Reading the interface of a minibinder against an MCBG-related protein

The starting design is a 94-residue minibinder that lays its third and fourth helices across strands and loops of an MCBG-related (microcin resistance) protein from Propionibacterium freudenreichii. All structures and outcomes here are computed predictions about the interface, not measurements.

Target sequence: MTAIQELLHPDGNALSDQTLSGSAPGVLITEADLQDCHFEAVNLEGATLKSSALEDCDFHECNLANAQLVGTVFTRCRFVDCKLVGADWSRAGLSLLPPVTITFERCILDYASLSRVNFSRARFIDCSMRDTDFTDANLSKATLGNCELTGARFHGRTCARPTCVARADTSSIPATTRPAA

Starting binder: DEEIKKKVKKALKILKKRVKEAFKDGDIDEEEYAFILKKLDESEEDIDRLDEKALYSLELAYLTLVKALRKKGKKKAVKKVRRVYLYIRKKILN

Modelled complex:
């Protein structure tokens, strides 16, 4: 187990094959370089991850509520049972390579901003995304399975049903979100 | 906009130099070298649009290069390559 505070050291924040734990709410993490790391029950509520790269990382039971992801790029990362309420992904970068760009399973993304981000081929499974902002997001070939989308916004559209499920797009056409019926 | 394209093209040339150095040092083989350079050339051809299509080939090149450098334990080289990659990505997406 590696303490999450290790990421606060600019000269020592390049980690691989580590399991991170602990609590560091509201901190600023800058230019971190993480490969094959596992975040176990980490509290980063209100933290800012700036200009960092996370590759093949897993987050399990983590709290990233109201986190800011400024210029941070996620490649093949997976979030499971995480709190991402109000998290701001609008300035994050995601992998564009197949198969999936990012995976969220059983996460709470209520009130999060995912606007203007390319979530093509992303997977959202069993997630709560009430009032989540997907305005101008690319959701082509994304999977949204069994998600709560009430109040979520897609190009000026709002999903009106608690169990609205966006269809996966199997073509190269930019994602078209359907109005909530 | 024209200035952004110049900066991105200059950064791509820096990345190509890193690829050539990695090949010369034996950190990547001929197949990796040819593939990485091909993808960087494809990204450069798409740069006039400053759109996400240029990023697909760039990301393939970047990930292929850093995977090889990591296998050789070249952590400082990985960081240098990543900094250039993140710079280009930011300019294209911004």

On binder helix 3, Leu55, Tyr56, Glu59 and Leu60 meet the target's Ser95–Leu97 loop, while Arg70 reaches target Gln35 and Glu55. On helix 4, Arg82 pairs with target Asp33, and Leu86 and Arg89 rest on target Val73. Each round alters the parent sequence, the best design so far. Residues belong to the binder unless assigned to the target.

Round 1 tries Leu60→Val and Leu63→Glu. Honestly, the mutant looks like a wash in the prediction. Val60 keeps the contact with target Leu97. Leu63 only grazes the target, whereas Glu63 forms a salt bridge with target Arg76 but sits near target Glu55, so attraction and repulsion may cancel. The parent stays.

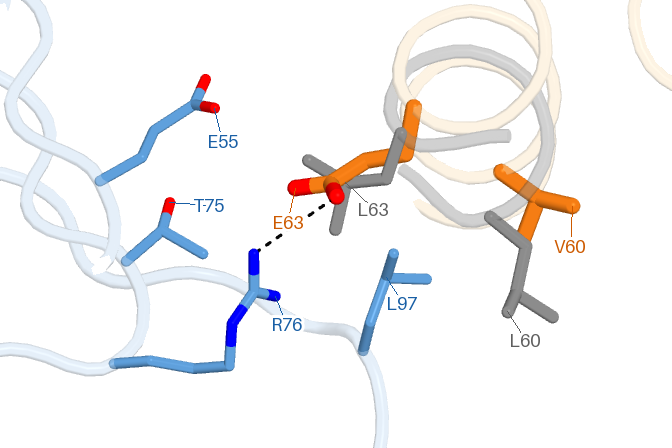
Leu63→Glu and Leu60→Val beside target Glu55, Arg76 and Leu97, with old side chains gray, new ones orange and target residues blue. Dashes in these pictures mark polar contacts in a single prediction; the text goes by what most predictions agree on, which may be fewer bonds.

In round 2, Leu60→Gln and Arg89→Leu, placed in the parent sequence, shift predicted binding unfavorably. No reliable pose emerges. Leucine cannot make Arg89's hydrogen bond to the backbone of target Leu94, and polar glutamine may suit target Leu97 poorly.

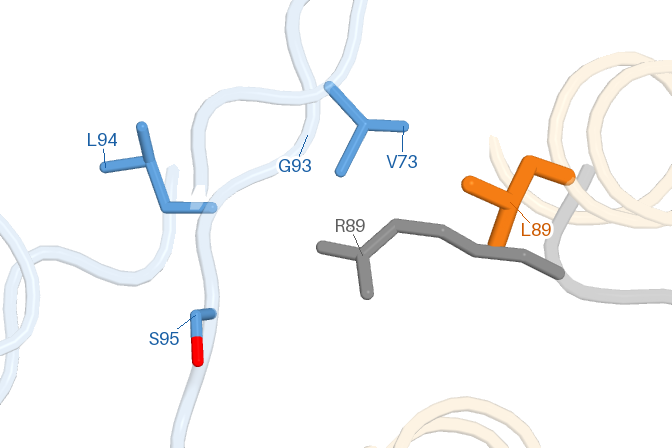
Arg89→Leu near target Val73 and Leu94.

For round 3, our model estimates that Leu63→Ser with Val78→Lys diminishes binding. Leu63 only brushes the patch around target Thr75, and Val78 brushes target Asp33. The variant's placement is uncertain, and these faint contacts do not explain the loss.

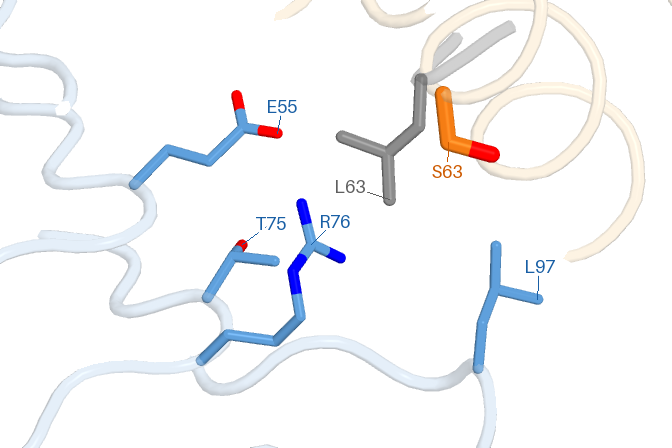
Leu63→Ser near target Glu55, Thr75, Arg76 and Leu97.

Round 4 pairs Glu52→Val with Arg89→Leu, and the modelled mutant looks like a step backward, with no dependable pose. Glu52 has no steady target contact here, so suspicion falls on losing Arg89's backbone hydrogen bond. The starting design remains the parent.

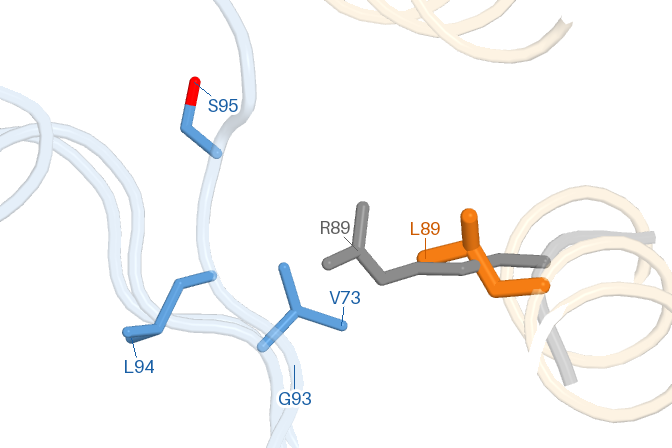
Arg89→Leu beside target Val73 and the Gly93–Ser95 segment.

In round 5, Lys38→Glu and Glu59→Asp shift predicted binding favorably, and both are carried forward. Position 38, on helix 2, makes no steady contact either way. The shorter Asp59 keeps the hydrogen bond to target Ser95 and the packing against target Leu97, but loses the bond to target Leu96's backbone. Leu55's contact with target Leu96 and Arg70's hydrogen bond to target Gln35 also go, so the contacts leave the gain unexplained.

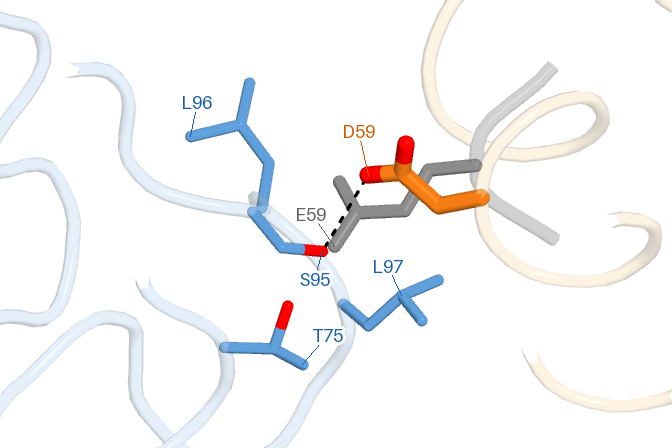
Glu59→Asp beside target Ser95, Leu96 and Leu97.

For round 6, our model estimates that Tyr56→Val with Arg70→Gln sharply diminishes binding, and it cannot place the binder reliably. In the parent, Tyr56 covers target Leu96 and Leu97, and Arg70 forms salt bridges with target Asp33 and Glu55. Valine's smaller surface and glutamine's lack of charge could both matter.

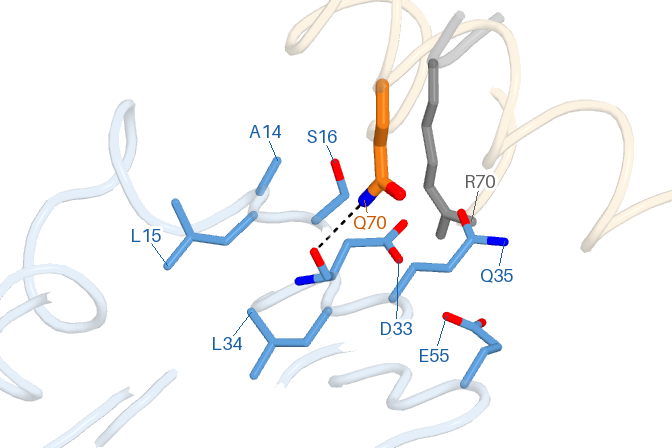
Arg70→Gln near target Asp33, Gln35 and Glu55.

Round 7 tries Arg83→Ala and Leu86→Phe, and the prediction looks like a large step backward. The pose is uncertain. Alanine gives up a salt bridge with target Glu31, while phenylalanine may be too bulky where leucine fits against target Ser51 and Val73.

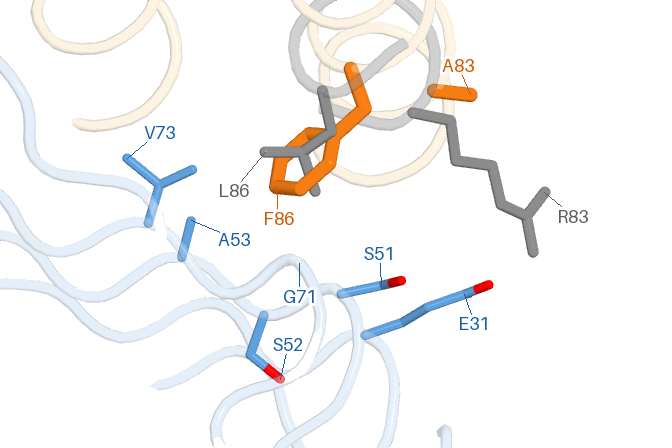
Leu86→Phe and Arg83→Ala near target Glu31, Ser51 and Val73.

In round 8, Val78→Tyr and Arg83→His shift computed binding very unfavorably, leaving no trustworthy pose. Mostly neutral histidine probably substitutes poorly for arginine opposite target Glu31, and tyrosine may crowd a spot where valine just reaches target Asp33.

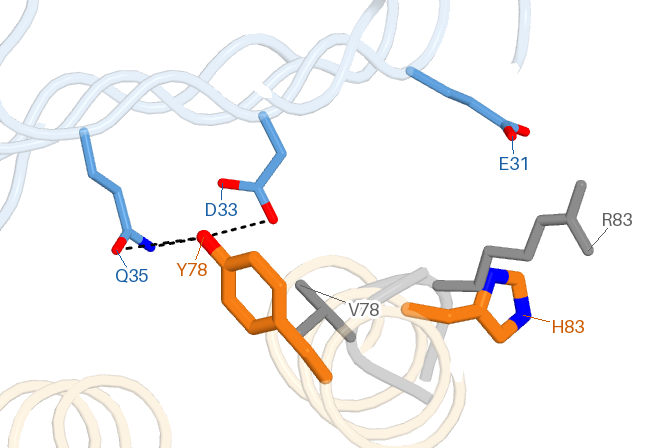
Val78→Tyr and Arg83→His near target Glu31, Asp33 and Gln35.

For round 9, our model estimates that Arg70→Tyr, Arg82→Gln and Arg89→Trp greatly diminish binding. No clear arrangement results. These arginines supply salt bridges to target Asp33 and Glu55 and hydrogen bonds to the target backbone at Glu31 and Leu94, and any of those losses could contribute.

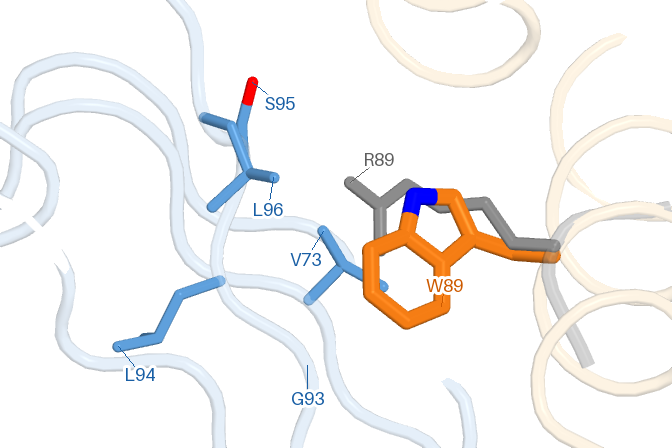
Arg89→Trp, laid onto the parent's pose, near target Val73 and Leu94.

Round 10 combines Lys79→Ser and Arg89→Glu. Honestly, the modelled mutant looks like a major setback, with its placement unresolved. Lys79 only skims target Pro10 and Glu31, so the likelier cause is that glutamate cannot donate Arg89's hydrogen bond. The round 5 design is still the parent.

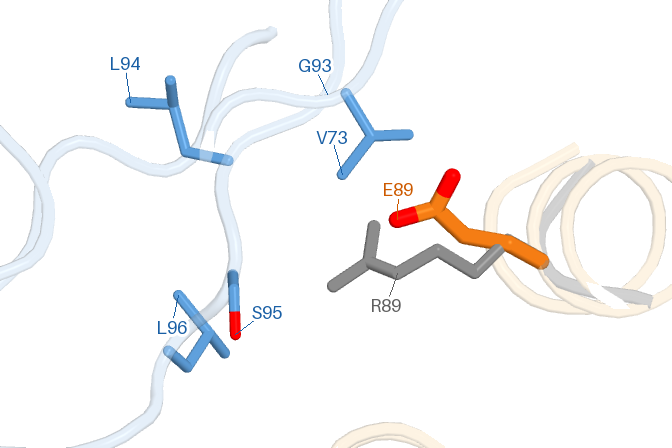
Arg89→Glu, laid onto the parent's pose, near target Val73 and Leu94.

In round 11, Ala77→Lys, Val78→Ser and Arg82→Thr shift predicted binding favorably, and all three are kept. Neither Lys77 nor Ser78 steadily touches the target. Thr82 still rests on target Asp33, but without arginine's salt bridge, and Arg70 loses its salt bridges too. Meanwhile Lys79 gains hydrogen bonds to target Asn13 and target Pro10's backbone, and lies against target Ala14. Perhaps the smaller side chains let helix 4 settle differently.

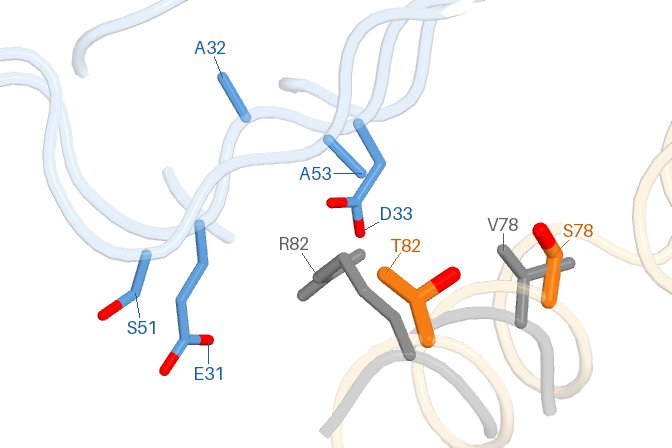
Arg82→Thr and Val78→Ser near target Glu31, Asp33 and Ala53.

For round 12, our model estimates that Arg70→Leu with Leu86→Phe strongly diminishes binding, and finds no convincing pose. Leucine may suit polar target Gln35 less well than Arg70 does, and phenylalanine may again crowd target Ser51 and Val73.

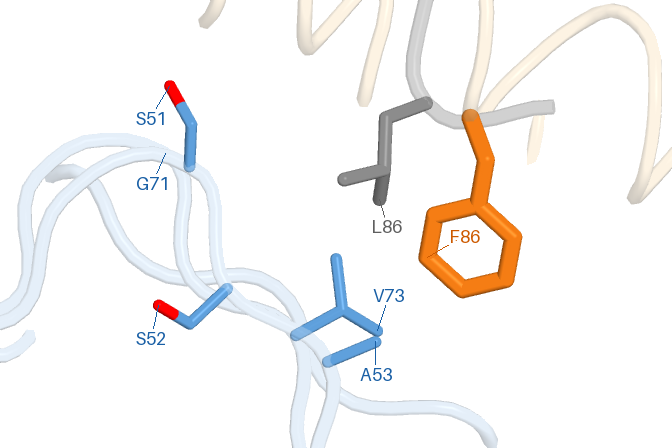
Leu86→Phe near target Ser51, Ser52 and Val73.

Round 13 tries Leu63→Asp and Lys75→Pro, and the mutant looks like an improvement in the prediction. Both join the parent sequence. Leu63 lies against target Glu55, Thr75 and Leu97; Asp63 keeps the last contact and adds a salt bridge with target Arg76, which may outweigh repulsion from target Glu55. Position 75 only grazes target Ala14 either way. Tyr56 and Asp59 regain their contacts with target Leu96.

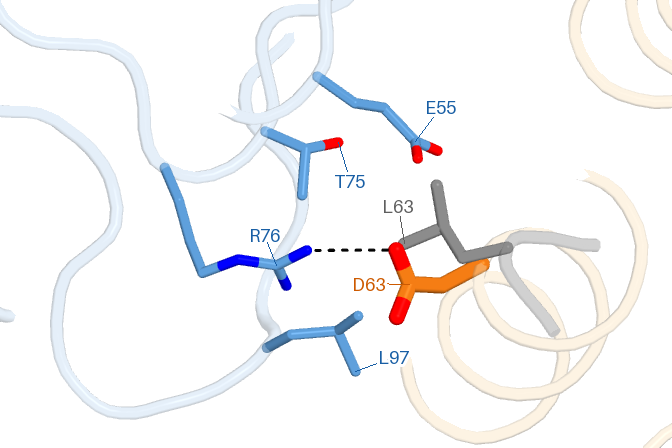
Leu63→Asp near target Glu55, Arg76 and Leu97.

In round 14, Glu32→Gln and Arg89→Tyr, placed in the parent sequence, shift predicted binding very unfavorably. Position 32 makes no steady contact, and Tyr89 preserves both the packing on target Val73 and the bond to target Leu94's backbone. The contacts do not explain this result, though it hints that arginine offers more than that bond.

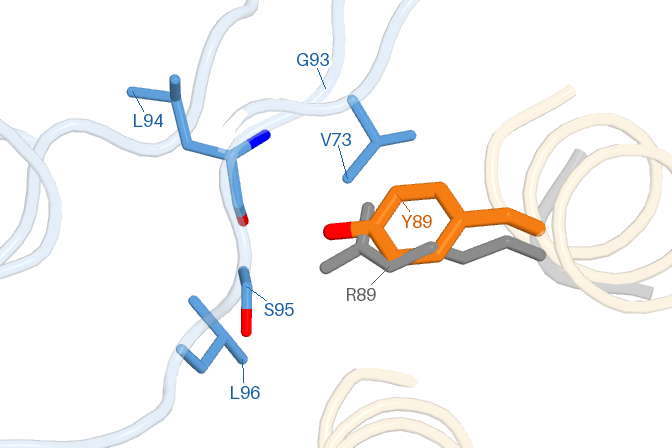
Arg89→Tyr near target Val73 and Leu94.

For round 15, our model estimates that Asp63→Glu with Tyr85→Phe diminishes binding. Glu63 keeps aspartate's partners, and either ring at 85 scarcely reaches target Val73. Asp59, however, loses its bond to target Leu96's backbone, so the longer acid may disturb the fit nearby.

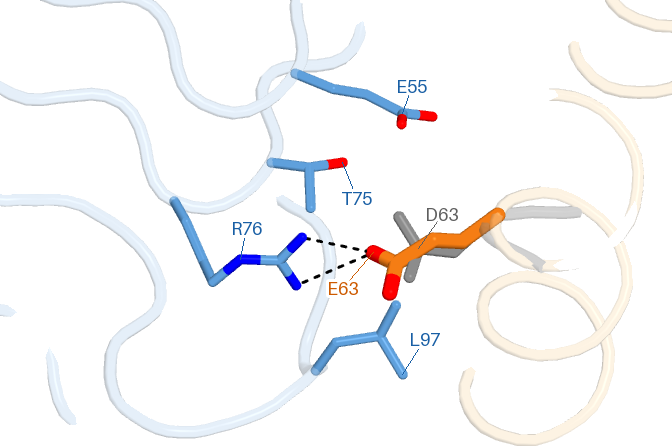
Asp63→Glu near target Glu55, Arg76 and Leu97.

Round 16 restores two starting residues, Asp63→Leu and Thr82→Arg, and the modelled mutant looks like a large step backward. Arg82 recovers its salt bridge with target Asp33, but Leu63 trades the bridge to target Arg76 for packing, and Asp59 again loses its backbone bond. The recovered contacts apparently do not compensate.

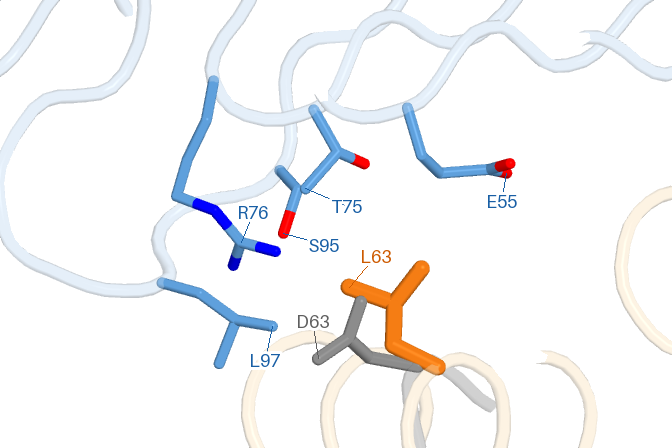
Asp63→Leu near target Glu55, Thr75, Arg76 and Leu97.

The best design is therefore that of round 13, carrying Lys38→Glu, Glu59→Asp, Leu63→Asp, Lys75→Pro, Ala77→Lys, Val78→Ser and Arg82→Thr. It is predicted to bind far better than the start, with a confidently modelled interface.

Final binder: DEEIKKKVKKALKILKKRVKEAFKDGDIDEEEYAFILEKLDESEEDIDRLDEKALYSLDLAYDTLVKALRKKGKPKKSKKVTRVYLYIRKKILN

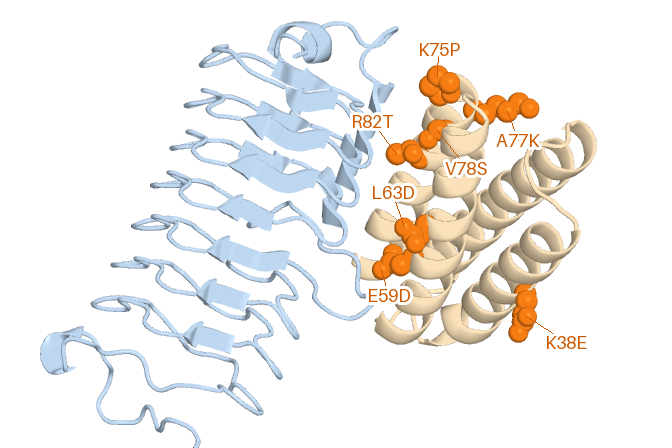
The final complex, with the target pale blue, the binder pale orange and side chains that differ from the start as orange spheres.

What does this target want? Replacements always come in groups here, so each preference is an inference. On helix 3, the predictions favor Tyr56 and Leu60 as hydrophobic cover around target Leu97, with short acids at 59 and 63 facing target Ser95 and Arg76. Long, basic Arg70 lies along target Ser16 and Gln35, while Lys67 pairs with target Asp56 and Glu52 hydrogen-bonds to target Asn118.

On helix 4, they favor small hydroxyl side chains at 78 and 82, both hydrogen-bonded to target Asp33 in the final model. Around these sit Lys79, reaching the target's Pro10 and Asn13, Arg83 opposite target Glu31, Leu86 on target Val73, and Arg89 at the backbone of target Leu94. The predictions argue against aromatic bulk at 78 or 86 and against replacing Arg70, Arg83 or Arg89, since every variant that does so fares worse.